Side-chain replacements in a minibinder against an ATP-binding cassette protein

The target was an ATP-binding cassette domain-containing protein from Acidobacteriota, possibly a single domain of it. Its site spanned helices and loops, offering aromatic rings, charged side chains and exposed backbone.

Target sequence: MSEPLLHEHITAKLDSITIDVTVALRSPWTVLFGPSGSGKSTILRSIAGLRGGPPAWKRHIPLASQKAALFPHMSVKANLEFGRELPTGDSKREQELHAERFQDLVRLFRIGDLLGRYPAQLSGGQAQRVSVARALMPRYSRLVLLDEPFTGLEQALRDELLLALKQWTREHRLPVLSVTHDVTEALLLEAEVIKLHEGRIVAQGPAQEVLAEERLQLLRSLDGSRTFTL

The starting binder had 84 residues: MDYSKLSLEEILEKADELMEESMKVPNFIEFFENKLKGVLLEAAKRVGKEAAEKVAKFKPKDGDELADLYNEVSNKIAKKLENE

Predicted structure:
Amino acid sequence: MSEPLLHEHITAKLDSITIDVTVALRSPWTVLFGPSGSGKSTILRSIAGLRGGPPAWKRHIPLASQKAALFPHMSVKANLEFGRELPTGDSKREQELHAERFQDLVRLFRIGDLLGRYPAQLSGGQAQRVSVARALMPRYSRLVLLDEPFTGLEQALRDELLLALKQWTREHRLPVLSVTHDVTEALLLEAEVIKLHEGRIVAQGPAQEVLAEERLQLLRSLDGSRTFTL
Amino acid sequence: MDYSKLSLEEILEKADELMEESMKVPNFIEFFENKLKGVLLEAAKRVGKEAAEKVAKFKPKDGDELADLYNEVSNKIAKKLENE
């Protein structure tokens, strides 16, 4: 049995719920699924090192939060390049690898026209794309965390970006833990799903199995028919 | 504040904390001069005299220049920690 990519016990007390979960990630892409208020963001922040334990810089687990937290006094370009893993003046190879990754992510997220802008000049969807690209700039991350990525985008573009990102992260051997409440997103990714309810993990496994009931309910609502198998 | 007693890891942690705080301030140039410069100067002293002099004389025109300085100093420290 292989070692998990991540294995952490997370506890937290919030106003309305107590979070007590053990997160074990074994798949290249795992989706943390649940309704608002189920503890998804608290779990992500804990894994990122933003709630105590080893400091965030030591964990190498960048987070793209739902509310894009970009430095308002820095351009998009500067936001993307911010961090300790930038090239030194002494290493041509490191500079080339950094430049290649920068260009790849600029192309992937279609942010070339935005590079000179400041965060206040971005739409919500543009800021989300920049925030995700920034989280992917480090070359030595153990895992990347995506909190409801691309919710501000039109669905066709969102799906295109998610599939392209799935391929890109696979090619770079970069595991992903994303958060969503959108059944169609979890199914599109064909991800492993961790299902949350009131601060607890109630199921974990392939999206088709874990979200079977939610998928059925969605289909019933859209089609206007209710078919039951006895 | 006197950062000379902190470890390199603690200095980096404090610098990250202050950069996060900078997101909320109305005047980042003033925030740099009053808060961030001190921690970056201590970090740069651990790297060498040339880095320390660069930070001591640094006058950012905008946030992009500050980001460049921060990246340069933090990258040199990270390399030092890797070579231990």

Every structure and every effect on binding described here was predicted by computation, and none was measured.

At the start, the binder's first helix lay along target Trp57, Phe71 and Phe82, and its second helix reached target His73. Its fourth helix made hydrogen bonds along the target from His73 to Thr88. Each step altered the baseline, meaning the best design up to that point.

Step 1 changed binder Met23 to Ile, Phe28 to Trp and Ala78 to Val, which was predicted to boost affinity. Ile23 kept contact with target Ala69 and Phe71 but not Pro72, while the larger ring at position 28 still rested against target His73. Val78 met target Trp57, whereas the alanine had met target Arg84. Better nonpolar packing may have helped, though no single replacement could be credited. All three entered the baseline.

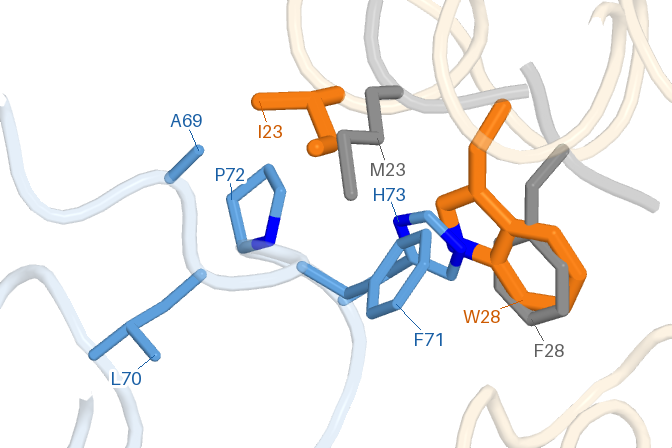
Binder Met23 to Ile and Phe28 to Trp near target Ala69, Phe71 and His73, with old side chains gray, new ones orange and target residues blue. Dashes in these pictures mark polar contacts in a single prediction; the text goes by what most predictions agree on, which may be fewer bonds.

In step 2, binder Ile23 to Met and Ala67 to Gly made for an essentially unchanged binder in the prediction. Methionine reached target Ala69 and Phe71 as isoleucine had. Glycine only grazed target Met74 and Phe82, where alanine had sat against the former. Unless the effects cancelled, neither replacement mattered much, and the baseline stayed.

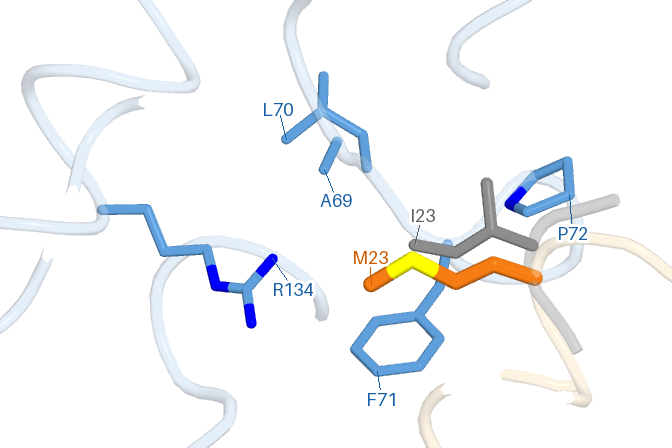
Binder Ile23 to Met near target Ala69, Leu70 and Phe71.

Step 3 combined binder Leu12 to Trp, Met19 to Phe and Glu72 to Asp, and the variant was predicted to bind far less strongly than the baseline. Leu12 had contacted target Trp57, and Met19 target Phe71 and Phe82, while Glu72 had no lasting partner. The bulkier rings may have crowded this aromatic surface, but the variant could not be placed reliably and was dropped.

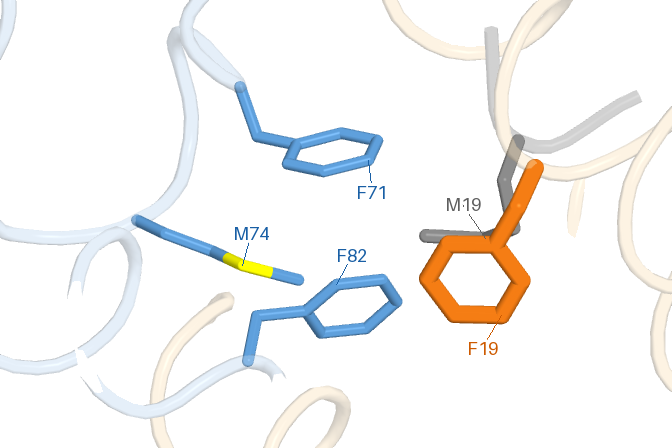
Binder Met19 to Phe beside target Phe71, Met74 and Phe82.

After binder Trp28 to Arg and Asp68 to Lys in step 4, computed affinity showed a large loss. Trp28 had lain against target His73, and Asp68 had made no consistent contact. Losing the ring or adding positive charge could have been responsible, but no dependable complex emerged to distinguish them. Neither was kept.

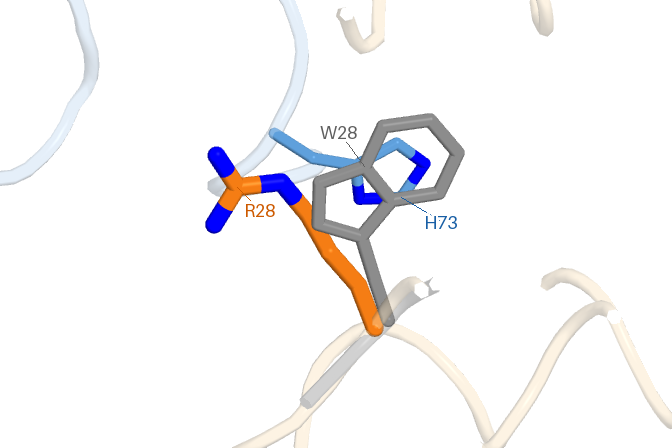
Binder Trp28 to Arg beside target His73.

Incorporating binder Asn71 to Glu and Leu81 to Trp in step 5 was predicted to reduce affinity sharply. Asn71 had touched target Phe82 and hydrogen-bonded to the backbone of target Glu81 and Gly83, two residues that glutamate merely brushed. Binder Asn75 also lost its bond to the backbone of target Leu86. A negative charge near target Glu81 was plausibly unfavorable, outweighing new contacts from binder Trp81 to target Lys58 and binder Ala67 to target Phe82. The baseline stood.

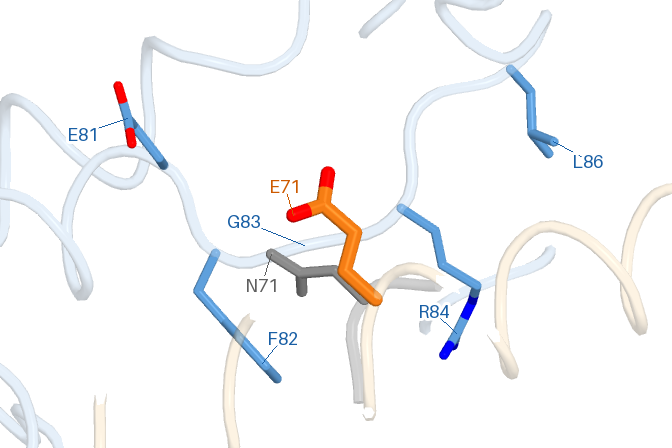
Binder Asn71 to Glu near target Glu81, Phe82 and Gly83.

In step 6, binder Glu9 to Val and Leu66 to Ile made for a worse predicted binder. The shorter valine retained target Trp57 but lost target Pro55, and position 66 gave up a faint contact with target His73. Binder Asn75 again lost its bond to target Leu86, suggesting effects beyond the altered positions. Both replacements were set aside.

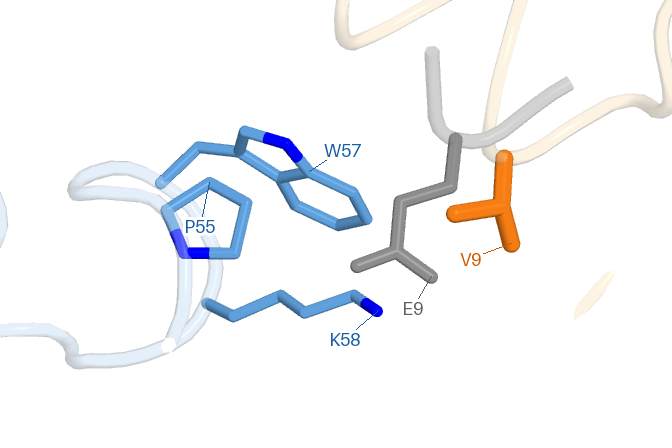
Binder Glu9 to Val near target Pro55, Trp57 and Lys58.

Step 7 changed binder Glu20 to Asp and Asp64 to Gln, and the modelled variant seemed to bind much less strongly. Asp64 had hydrogen-bonded to both the backbone and side chain of target Ser75. Glutamine lost both bonds while staying against target Ala78, and position 20 lost only a marginal contact with target Ala69. The missing bonds were the likelier cause, since a short carboxylate suits closely spaced donors. The pair was discarded.

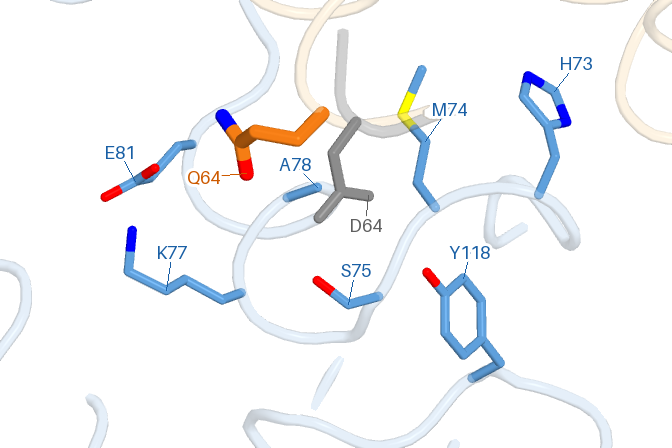
Binder Asp64 to Gln near target Ser75 and Ala78.

After binder Leu66 to Ile, Tyr70 to Lys and Glu72 to Asp in step 8, predicted affinity fell steeply. Of the original residues, only Tyr70 had a substantial contact, with target Phe82. Trading that aromatic pairing for a charge may have hurt, although the new arrangement was too uncertain to inspect. None went forward.

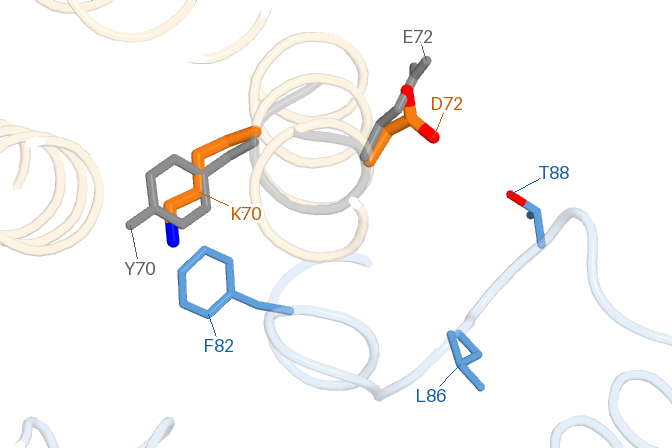
Binder Tyr70 to Lys and Glu72 to Asp near target Phe82, Leu86 and Thr88.

Introducing binder Ser22 to Thr, Asn71 to Gly and Asn75 to Ser in step 9 was expected to reduce affinity greatly. Ser22 had only skimmed the site, but the asparagines had bonded to the target backbone at Glu81, Gly83, Arg84 and Leu86. Shortening both probably left that stretch unsupported. No trustworthy placement was found, and the baseline remained.

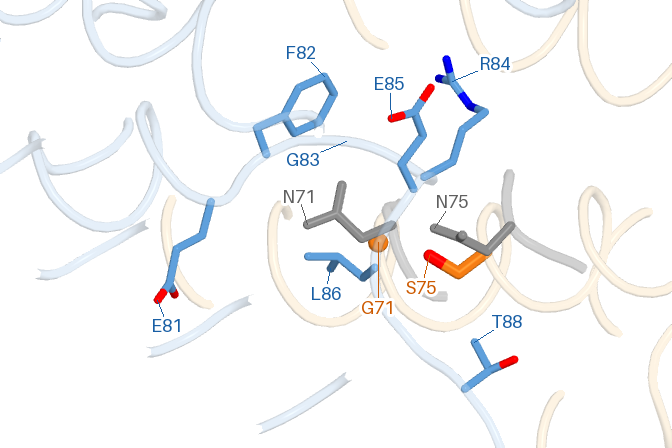
Binder Asn75 to Ser and Asn71 to Gly near target Glu81, Gly83, Arg84 and Leu86.

In step 10, binder Asp16 to Tyr and Lys24 to Tyr made for a better predicted binder. Neither original residue had held a steady contact. Tyr16 now lay against target His60 and Phe82, while Tyr24 grazed target Ala69. The binder shifted, forming salt bridges from its Glu13 and Glu20 to target Arg51 and Arg134, respectively, and bringing its Ile23 onto target Leu70. Binder Glu9 and Leu12 left target Trp57, and binder Met19 left target Phe71. The ring at position 16 looked the likelier contributor but was not tested alone. Both tyrosines joined the baseline.

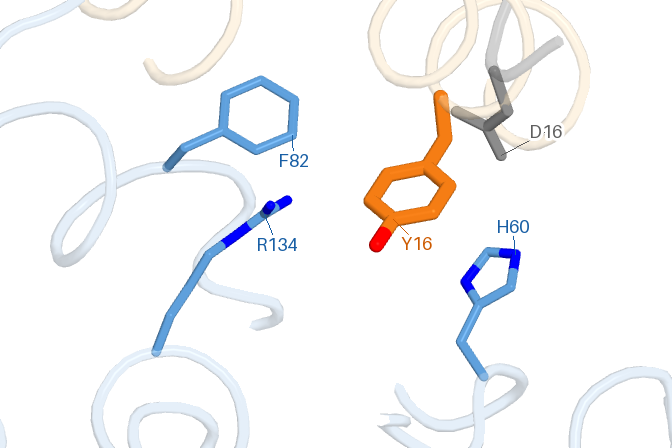
Binder Asp16 to Tyr near target His60, Phe82 and Arg134.

Step 11 changed only binder Met19 to Ile, and the variant was computed to bind less strongly. Isoleucine kept target Phe82 and added target Phe71, and binder Leu12 regained target Trp57. However, binder Tyr16 lost target His60 and Phe82. The branched side chain may have disturbed the tyrosine's seating, and methionine was retained.

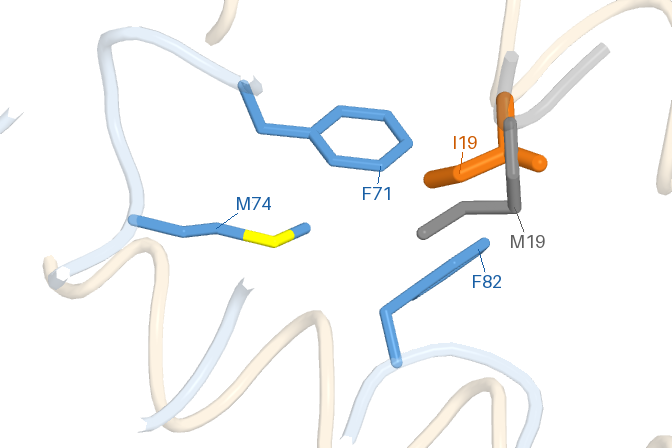
Binder Met19 to Ile beside target Phe71, Met74 and Phe82.

After binder Asn71 to Phe in step 12, the design showed a predicted gain in affinity. The hydrogen bonds to the backbone of target Glu81 and Gly83 gave way to a ring nestled among target Glu81, Phe82, Arg84, Leu86 and Thr88. The binder shifted again, bringing its Glu9 and Leu12 back to target Trp57. Its Tyr16 exchanged target His60 for Ala56, and the salt bridges from step 10 disappeared. Broad packing apparently outweighed the lost polar contacts, and the replacement entered the baseline.

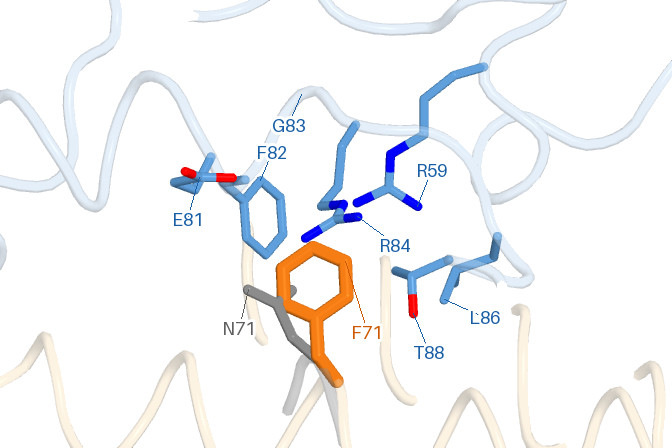
Binder Asn71 to Phe among target Glu81, Phe82, Arg84, Leu86 and Thr88.

Incorporating binder Leu12 to Val, Ile23 to Phe and Phe71 to Asn in step 13 was predicted to cut affinity severely. The variant had no reliable bound arrangement. Undoing step 12 probably contributed, but valine may also have fallen short of target Trp57, and Phe23 may have crowded target Ala69, Leu70 and Phe71. None was adopted.

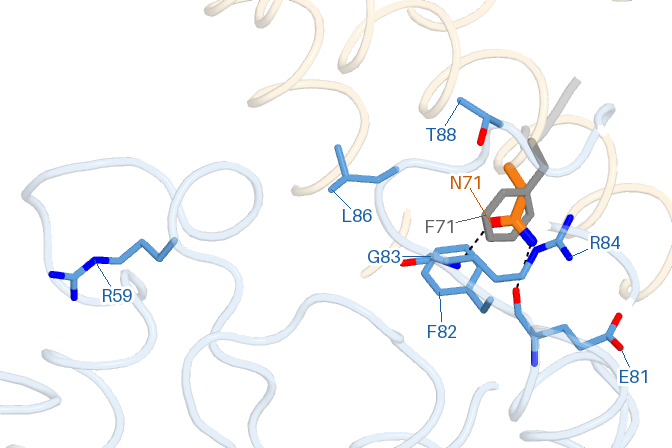
Binder Phe71 to Asn near target Phe82, Arg84 and Leu86.

In step 14, binder Ser74 to Leu made for a worse binder in the modelling. Despite its size, leucine only brushed target Leu86, against which serine had sat closely. Binder Tyr16 and Asn75 picked up that target residue, and binder Met19 reached target Phe71. Yet Tyr16 lost target Ala56 and Phe82, and binder Ser22 lost a hydrogen bond to target His73. The extra bulk seemed to unsettle the wider interface, and serine stayed.

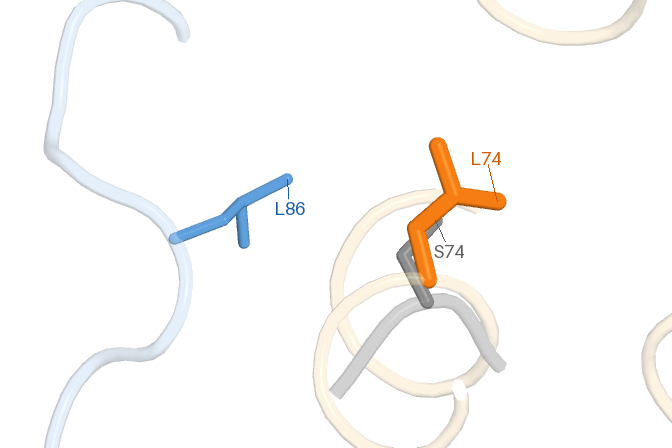
Binder Ser74 to Leu beside target Leu86.

Step 15 combined binder Met19 to Asn, Trp28 to Thr and Asp64 to Met, and the variant was predicted to bind far more weakly. The old side chains had engaged target Phe82, His73 and Ser75, respectively. Both packing and hydrogen bonding probably suffered, though no credible complex was available to confirm it. The baseline was unchanged.

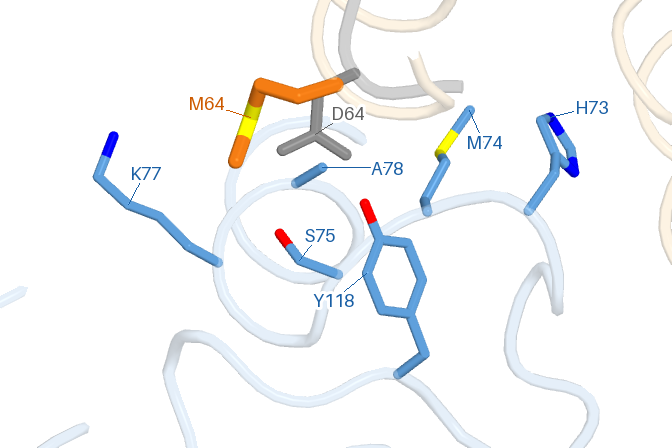
Binder Asp64 to Met near target His73, Ser75 and Ala78.

After binder Glu9 to Leu, Gly63 to Leu and Asp64 to Met in step 16, computed affinity showed a large loss. Glu9 had touched target Trp57, and Gly63 had shared a backbone hydrogen bond with target His73. A side chain at position 63 might obstruct that approach, and methionine could not reproduce aspartate's bonds to target Ser75. The variant's placement remained uncertain, and it was dropped.

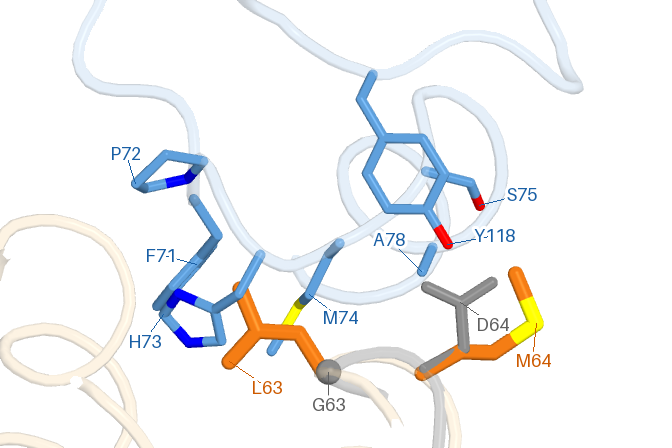
Binder Asp64 to Met and Gly63 to Leu, laid onto the earlier design's pose, near target His73, Met74 and Ser75.

The best design came from step 12 and was predicted to bind far better than the start, with a confidently modelled interface. It carried binder Asp16 to Tyr, Met23 to Ile, Lys24 to Tyr, Phe28 to Trp, Asn71 to Phe and Ala78 to Val.

Final sequence: MDYSKLSLEEILEKAYELMEESIYVPNWIEFFENKLKGVLLEAAKRVGKEAAEKVAKFKPKDGDELADLYFEVSNKIVKKLENE

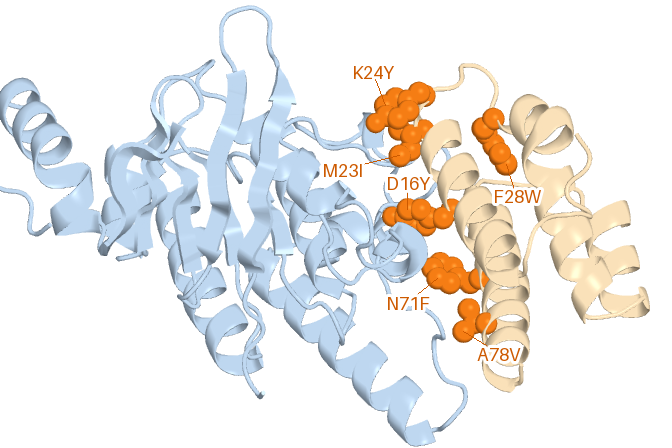
The whole final complex, with the target pale blue, the binder pale orange and side chains that differ from the start as orange spheres.

Overall, the predictions favored aromatic and nonpolar coverage of target Phe82 by binder Tyr16, Met19, Tyr70 and Phe71. Single replacements supported phenylalanine over asparagine at binder position 71, flexible methionine over isoleucine at 19, and small serine over leucine at 74. Less directly, combined replacements supported an aromatic residue at binder position 28 against target His73, with binder Gly63 and Asp64 hydrogen-bonding to target His73 and Ser75. Binder Glu9, Leu12 and Val78 covered target Trp57, and binder position 23 appeared to accept isoleucine or methionine. The predictions argued against designs that gave up binder Asp64, put charge at binder positions 28, 70 or 71, shortened 71 and 75 together, or added large rings at 12, 19 or 23, although each of these was tried only alongside other replacements.